User: What surface does this minibinder cover on its target, the retrovirus-related Pol polyprotein from transposon TNT 1-94?

Target: MDNYPNISSYCQELKTLSDQLSNVGAPVSNQRLVLQLIAGLNENYDCVATFIQQRNPLPPFYEARSRLILEETRKAKQVTAIAIALLTPPSSPPTVPTMMPLPMDEI

Starting binder: MFSKKVLKIISKAQKVLKKVEGKNPDEITPEIAQEAIDKILEIFKKHKDELDEDDKEEITDYLFKFLLFLLRLKKKNQ

Modelled complex:
Amino acid sequence: MDNYPNISSYCQELKTLSDQLSNVGAPVSNQRLVLQLIAGLNENYDCVATFIQQRNPLPPFYEARSRLILEETRKAKQVTAIAIALLTPPSSPPTVPTMMPLPMDEI
Amino acid sequence: MFSKKVLKIISKAQKVLKKVEGKNPDEITPEIAQEAIDKILEIFKKHKDELDEDDKEEITDYLFKFLLFLLRLKKKNQ
Repeated sequence: MDNYPNISSYCQELKTLSDQLSNVGAPVSNQRLVLQLIAGLNENYDCVATFIQQRNPLPPFYEARSRLILEETRKAKQVTAIAIALLTPPSSPPTVPTMMPLPMDEI
Repeated sequence: MFSKKVLKIISKAQKVLKKVEGKNPDEITPEIAQEAIDKILEIFKKHKDELDEDDKEEITDYLFKFLLFLLRLKKKNQ
């Protein structure tokens, strides 16, 4: 997905390529298409990608796409909520948000 | 395990990729990438009737990888 603005654009290009191959008599299996979808994701999607990969058989491409779009939406809402929390004083004791990795101080 | 006909098609597709890969990245326009995509699809279309179903399945994986490389080049330079 490195050259695509969002999951939807990335998925559309994969589907278009799959359709072009099918039209010339070289249909791509769902397994190969889903594996490629996962392989092109950045590390921010590693958890969702792992859940998709654990399915046997792999889910339909459209289901995998829907899960990735949902995660994209969740991350966008999470970023907004964190930004608001940082700009707005809390009215109760703050809960420490998980928006930065903890330092790795173990030996 | 690859038939001579599958190897012929793969070799032709690899030559198309090598010509694109050998150019400077700044010289690879979206039009050049699309032309290469179309050429690889036409190579398969021209020879597909010579292939049995097992050969077609095998070559589809290679075509998919070749076309993905070109599609990424097309998007990179848009």

Model: It covers a hydrophobic patch formed by target Leu17, Leu21, Val24, Ala26, Val28 and Leu33, bordered by Tyr4, Glu13, Arg32 and Gln36. The binder's second helix contributes Leu41 and Phe44. Its third lays Phe64 and several leucines across the patch, while Asp61 forms a salt bridge with target Arg32. Every structure and outcome here is a computed view of the interface, not a laboratory measurement.

User: Is a gain, a loss or no change predicted from the binder substitutions p.Lys56Leu and p.Lys75His?

Model: No change. His75 keeps the contact with target Tyr4 and adds a hydrogen bond to target Glu13, while Leu56 only grazes target Gly25. The new bond brings no evident net benefit, and the starting binder stays.

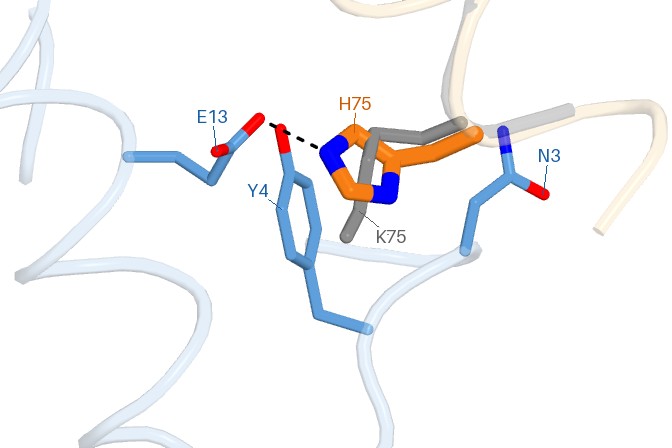
Binder p.Lys75His near target Asn3, Tyr4 and Glu13, with the old side chain gray, the new one orange and target residues blue. Here and below, any dashes link polar atoms that lie close in one sampled model; the text counts only contacts that most of the models share.

User: Does a candidate with p.Arg72Ser and p.Lys76Ala retain, exceed or fall short of the starting binder's predicted binding?

Model: It exceeds it, and both substitutions carry forward. Neither old residue has a steady target contact, whereas both new ones brush target Asn3, and binder Lys75 gains a salt bridge with target Glu13. Shorter side chains may let this end of the helix settle closer.

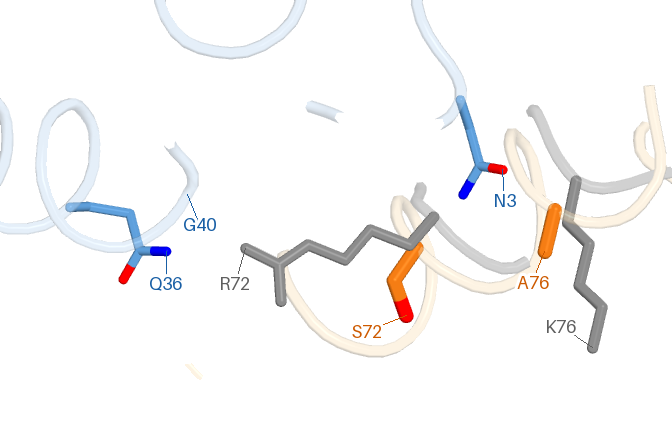
Binder p.Arg72Ser and p.Lys76Ala with target Asn3, Gln36 and Gly40.

User: Would p.Asp61Trp with p.Leu68Arg tighten or loosen the modelled grip?

Model: Loosen it greatly, so both are dropped. Trp61 still lies against target Arg32 but cannot form aspartate's salt bridge. Arg68 brings a charge beside target Leu14 and Leu17, where leucine offers a nonpolar surface. Either change could be costly.

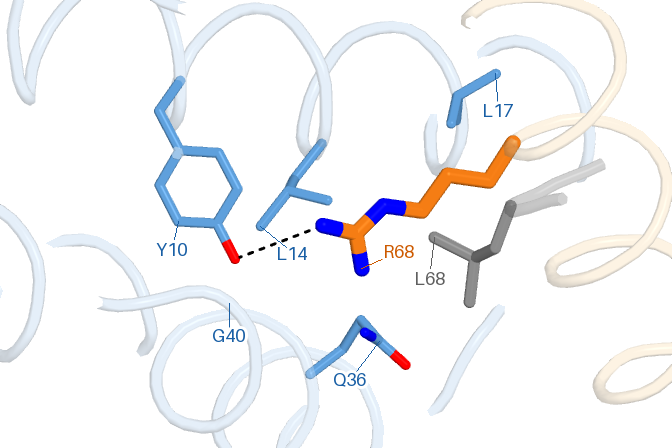
Binder p.Leu68Arg with target Leu14, Leu17 and Gln36.

User: Gain, loss or no change in predicted binding from p.Gln34Thr and p.Lys75Asn?

Model: A loss. Asn75 hydrogen-bonds to target Tyr4 but gives up lysine's salt bridge with target Glu13, which may be the main cost. Thr34 loses only a faint touch on target Gln20. Neither is kept.

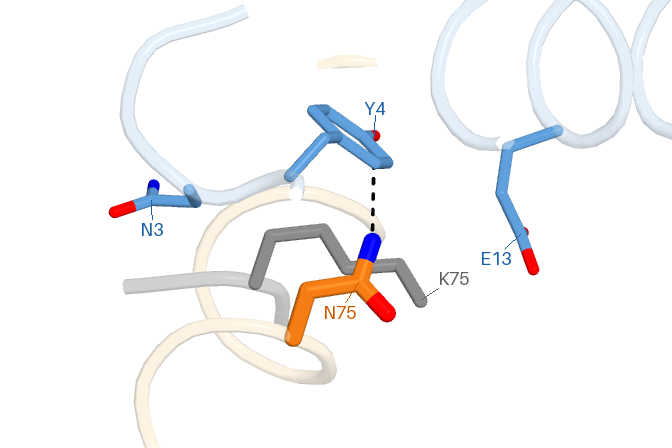
Binder p.Lys75Asn with target Asn3, Tyr4 and Glu13.

User: With p.Leu63Phe and p.Lys75Ala, is binding expected to match, exceed or fall short of the best design so far?

Model: It falls far short. Binder Leu63 rests against target Leu21, but the bulkier Phe63 finds no stable contact. Ala75 keeps target Tyr4 while losing Asn3 and the Glu13 salt bridge. Two areas suffer together, so their shares are unclear.

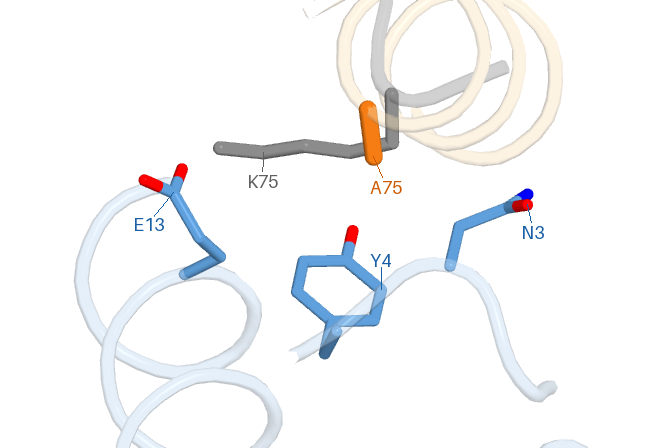
Binder p.Lys75Ala with target Asn3, Tyr4 and Glu13.

User: Would p.Leu63Tyr with p.Lys75Pro tighten or loosen the predicted hold?

Model: Loosen it sharply. The candidate cannot be placed reliably on the target, so there are no new contacts to read. Proline may disrupt the helix, and tyrosine may not fit where leucine meets target Leu21.

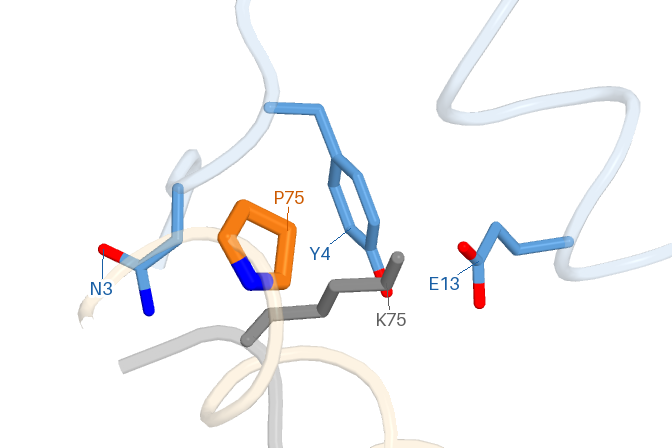
Binder p.Lys75Pro with target Asn3, Tyr4 and Glu13.

User: Do p.Leu68Ile and p.Leu71Ser give a computed gain, loss or no change?

Model: A gain, and both join the best design so far. Ser71 keeps leucine's contacts with target Glu13 and Leu17 and adds hydrogen bonds to target Tyr4 and Glu13, suggesting that a small hydroxyl suits this polar edge. Ile68 trades target Leu17 for Leu14 while keeping Gln36. The pair comes out ahead even though binder Lys75 loses its salt bridge.

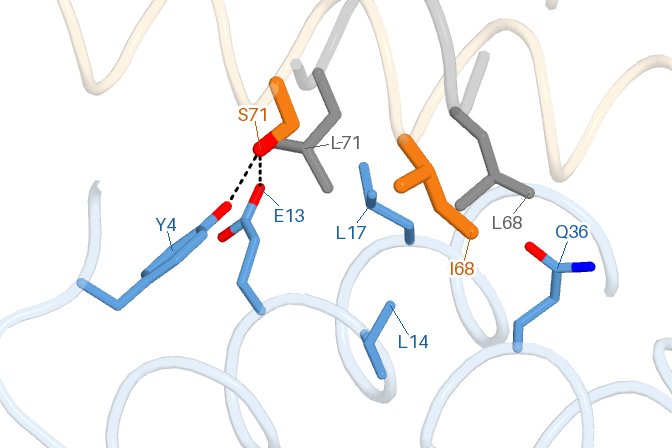
Binder p.Leu71Ser and p.Leu68Ile with target Tyr4, Glu13, Leu14, Leu17 and Gln36.

User: Does a candidate with p.Leu41Arg, p.Glu57Ile and p.Ala76Gly retain, exceed or fall short of that predicted binding?

Model: It falls short. Arg41 hydrogen-bonds to the backbone of target Gln20 but loses leucine's contact with target Leu21. Ile57 forfeits glutamate's salt bridge and backbone hydrogen bond with target Arg32. Gly76 no longer brushes target Asn3 and may destabilize the helix. No single cause is isolated.

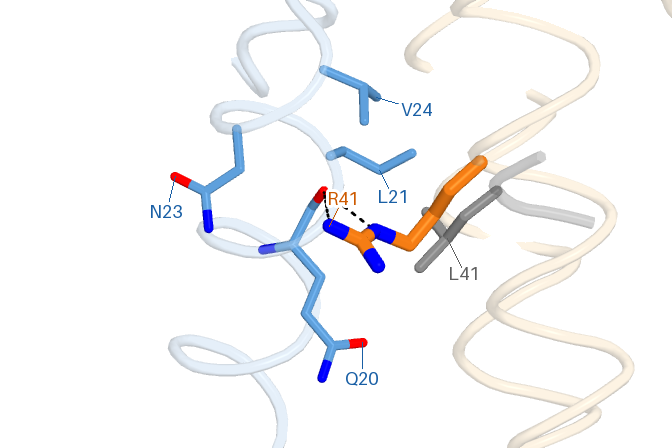
Binder p.Leu41Arg with target Gln20, Leu21 and Val24.

User: Would p.Phe44Lys with p.Phe64Val tighten or loosen the modelled grip?

Model: Loosen it severely, leaving no trustworthy bound arrangement. In the best design so far, Phe44 covers target Val24, Gly25 and Ala26, while Phe64 spans target Leu17, Ser18, Leu21, Val28, Leu33 and Gln36. A charged lysine and a small valine probably leave that largely nonpolar surface poorly covered.

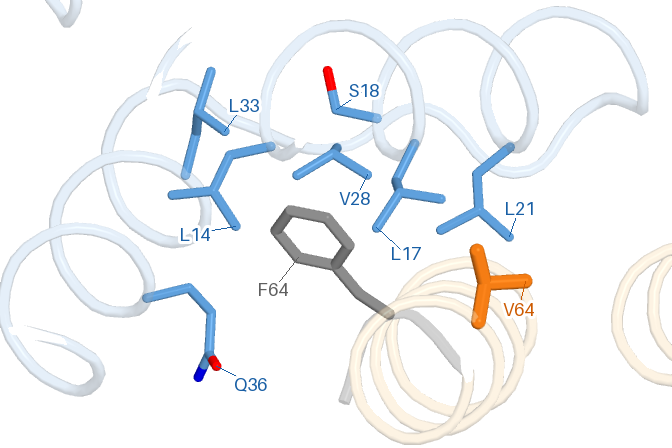
Binder p.Phe64Val, laid onto the earlier design's pose, with target Leu17, Leu21, Val28 and Leu33.

User: Gain, loss or no change in the prediction for p.Thr60Val with p.Leu63Glu?

Model: A loss. Val60 meets target Ala26 and Val28 just as threonine does, but Glu63 hardly reaches target Leu21. Putting a carboxylate beside that hydrophobic residue seems the likelier cost.

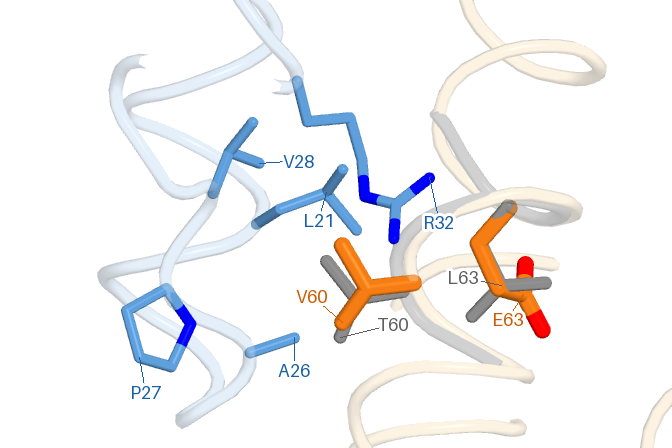
Binder p.Thr60Val and p.Leu63Glu with target Leu21, Ala26 and Val28.

User: With p.Glu57Lys, p.Leu67Ile and p.Ala76Gly, does predicted binding match, exceed or fall short of the best design so far?

Model: It falls short. Lys57 loses glutamate's bonds to target Arg32. Ile67 keeps target Leu17 and Leu21, though binder Leu63 slips off the latter, and Gly76 still grazes target Asn3. Isoleucine and glycine favor helices less than the residues they replace, which may contribute.

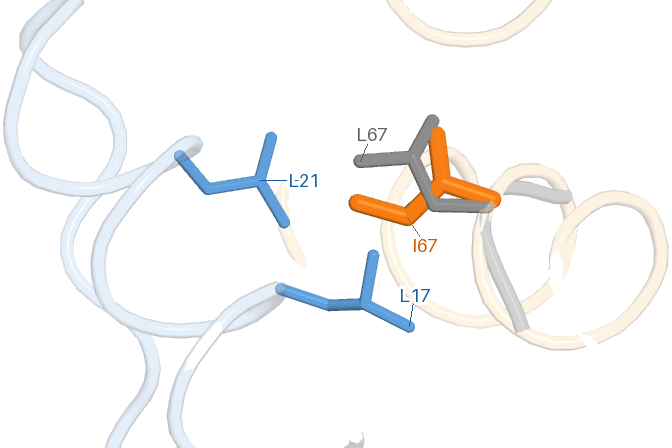
Binder p.Leu67Ile with target Leu17 and Leu21.

User: Would p.Glu57Tyr with p.Lys65Arg tighten or loosen the predicted hold?

Model: Neither, likely, and they are not kept. Tyr57 replaces the salt bridge by lying against target Arg32, preserving the backbone hydrogen bond. Arg65 touches target Gln36 more lightly than lysine does. The charge pairing at binder position 57 appears dispensable.

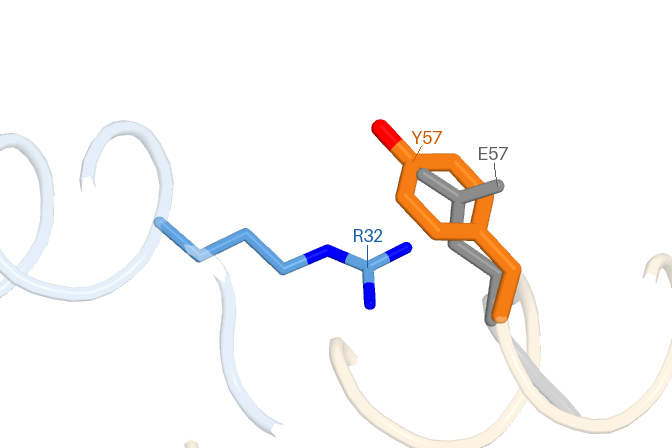
Binder p.Glu57Tyr with target Arg32.

User: Is a gain, a loss or no change expected from p.Phe64Met and p.Ala76Tyr?

Model: A large loss. Met64 keeps target Leu17, Ser18 and Leu21 but misses Val28, Leu33 and Gln36. Tyr76, like alanine, only skims target Asn3. The contacts suggest that a flexible chain cannot fill the space the aromatic ring occupies.

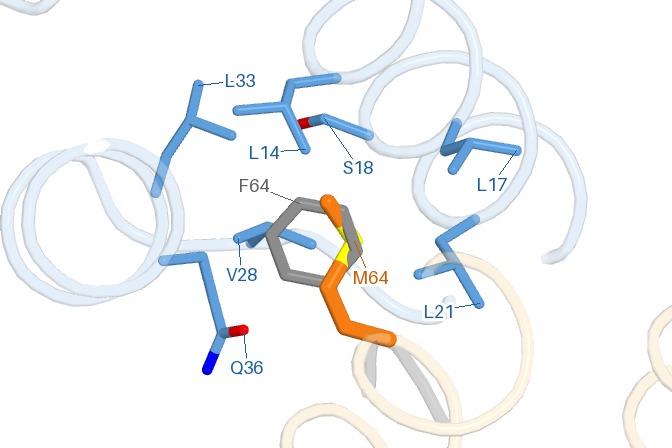
Binder p.Phe64Met with target Leu17, Ser18, Leu21, Val28, Leu33 and Gln36.

User: Does p.Leu41Ile with p.Glu57Lys retain, exceed or fall short of the computed binding of the best design so far?

Model: It retains it, without displacing that design. Ile41 keeps target Gln20 and exchanges Leu21 for Val24. Lys57 again loses target Arg32, which suggests that the earlier loss with this lysine owes more to p.Leu67Ile or p.Ala76Gly.

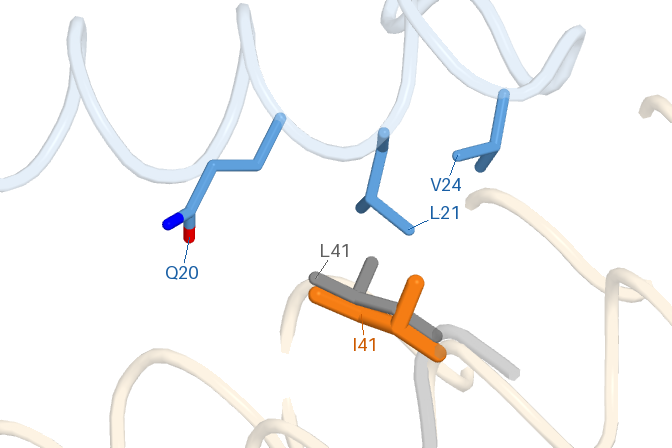
Binder p.Leu41Ile with target Gln20, Leu21 and Val24.

User: Would p.Phe44Leu, p.Phe64Leu and p.Ser71Arg together tighten or loosen the modelled grip?

Model: Loosen it greatly, and no dependable placement emerges. Leucine may be too small to replace the ring at binder position 64, and arginine may crowd the spot where serine bonds to target Tyr4 and Glu13. The effect of Leu44 cannot be separated out.

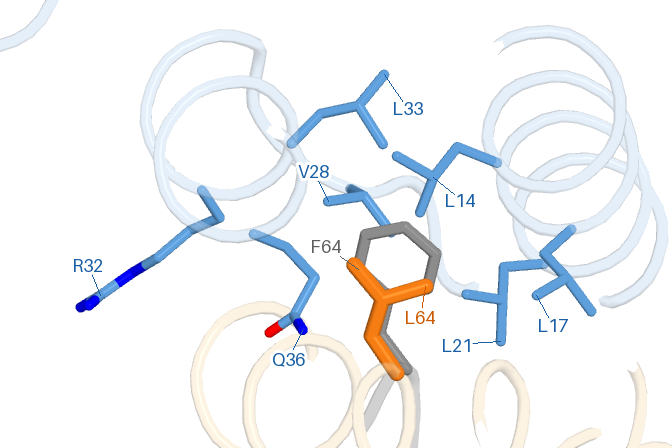
Binder p.Phe64Leu with target Leu17, Leu21, Val28 and Leu33.

User: Gain, loss or no change in predicted binding from p.Phe44Ile, p.Asp61Asn and p.Lys75Ala?

Model: A gain, and all three carry forward. Ile44 only grazes target Leu21, Val24 and Ala26, but binder Lys48 now rests on target Val24 and Gly25, and binder Lys56 hydrogen-bonds to that glycine's backbone. Removing the ring may make room for them. Asn61 stays against target Arg32 without the salt bridge, and Ala75 meets target Asn3 as well as Tyr4. Unlike in the earlier alanine candidate, Lys75 has no salt bridge left to lose. With other contacts disappearing too, these explain the gain only partly.

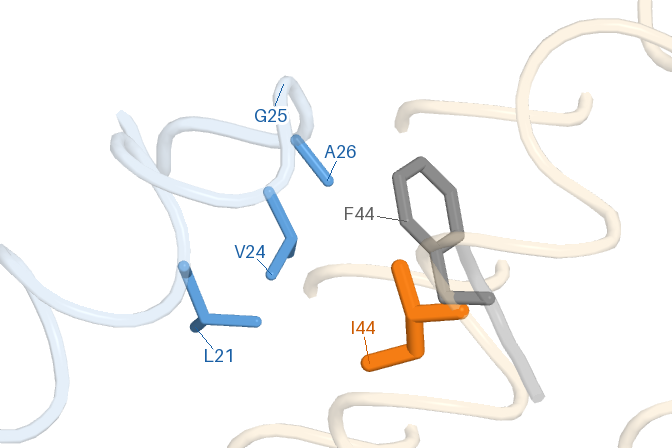
Binder p.Phe44Ile with target Leu21, Val24, Gly25 and Ala26.

User: Does a candidate with p.Ile68Leu and p.Ser72Glu retain, exceed or fall short of that predicted binding?

Model: It falls short. Leu68 adds target Leu14 and Leu17 to isoleucine's contact with Gln36. Glu72 hydrogen-bonds to target Met1 and Asn3 but lacks serine's backbone hydrogen bonds with target Asn3 and Tyr4. That close fit may matter more than the extra nonpolar contact.

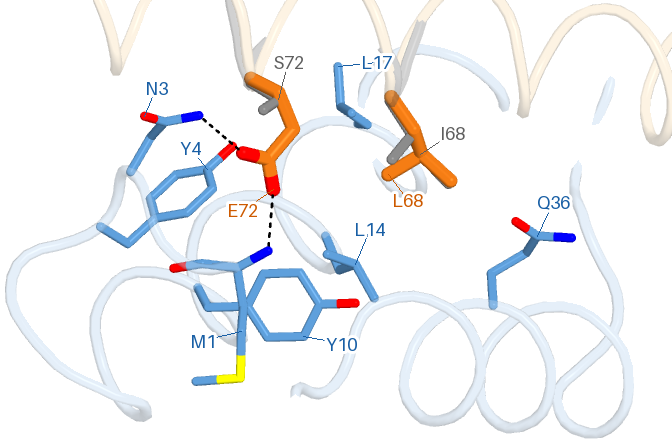
Binder p.Ser72Glu and p.Ile68Leu with target Met1, Asn3, Tyr4, Leu14, Leu17 and Gln36.

User: Which design is best overall?

Model: The one carrying p.Phe44Ile, p.Asp61Asn, p.Leu68Ile, p.Leu71Ser, p.Arg72Ser, p.Lys75Ala and p.Lys76Ala. It is predicted to bind far better than the start, with a confidently modelled interface.

Final binder: MFSKKVLKIISKAQKVLKKVEGKNPDEITPEIAQEAIDKILEIIKKHKDELDEDDKEEITNYLFKFLIFLSSLKAANQ

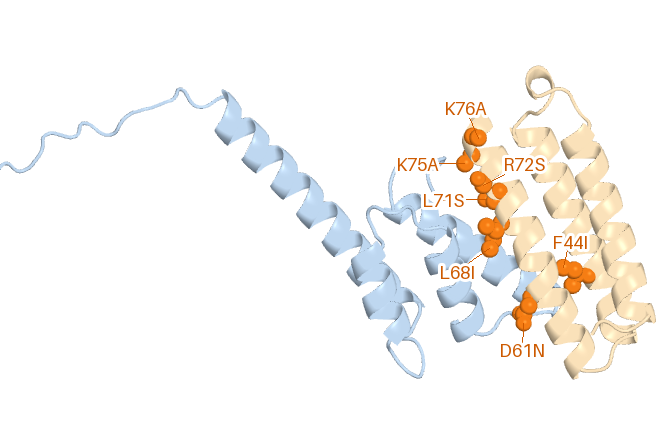
The whole final complex, with the target pale blue, the binder pale orange and side chains that differ from the start as orange spheres.

User: What does this target want from a binder?

Model: The predictions favor a hydrophobic center, with binder Phe64 spanning target Leu17, Leu21, Val28 and Leu33, supported by Leu67 and an aliphatic residue at position 41. Toward target Asn3, Tyr4 and Glu13, they favor small side chains: hydrogen-bonding serines at binder positions 71 and 72, alanine at 76 and, with those in place, alanine at 75. Binder Lys48, Lys56 and Thr60 cover the target loop around Gly25 and Ala26, while Asn61 and Ile68 meet target Arg32 and Gln36. Neither a ring at binder position 44 nor any one salt bridge appears essential.

The predictions disfavor candidates that replace binder Phe64, put an aromatic or acidic residue at 63, bring arginine against the target's leucines, or place proline or glycine late in the third helix. Because every candidate combines substitutions, each of these preferences remains an inference.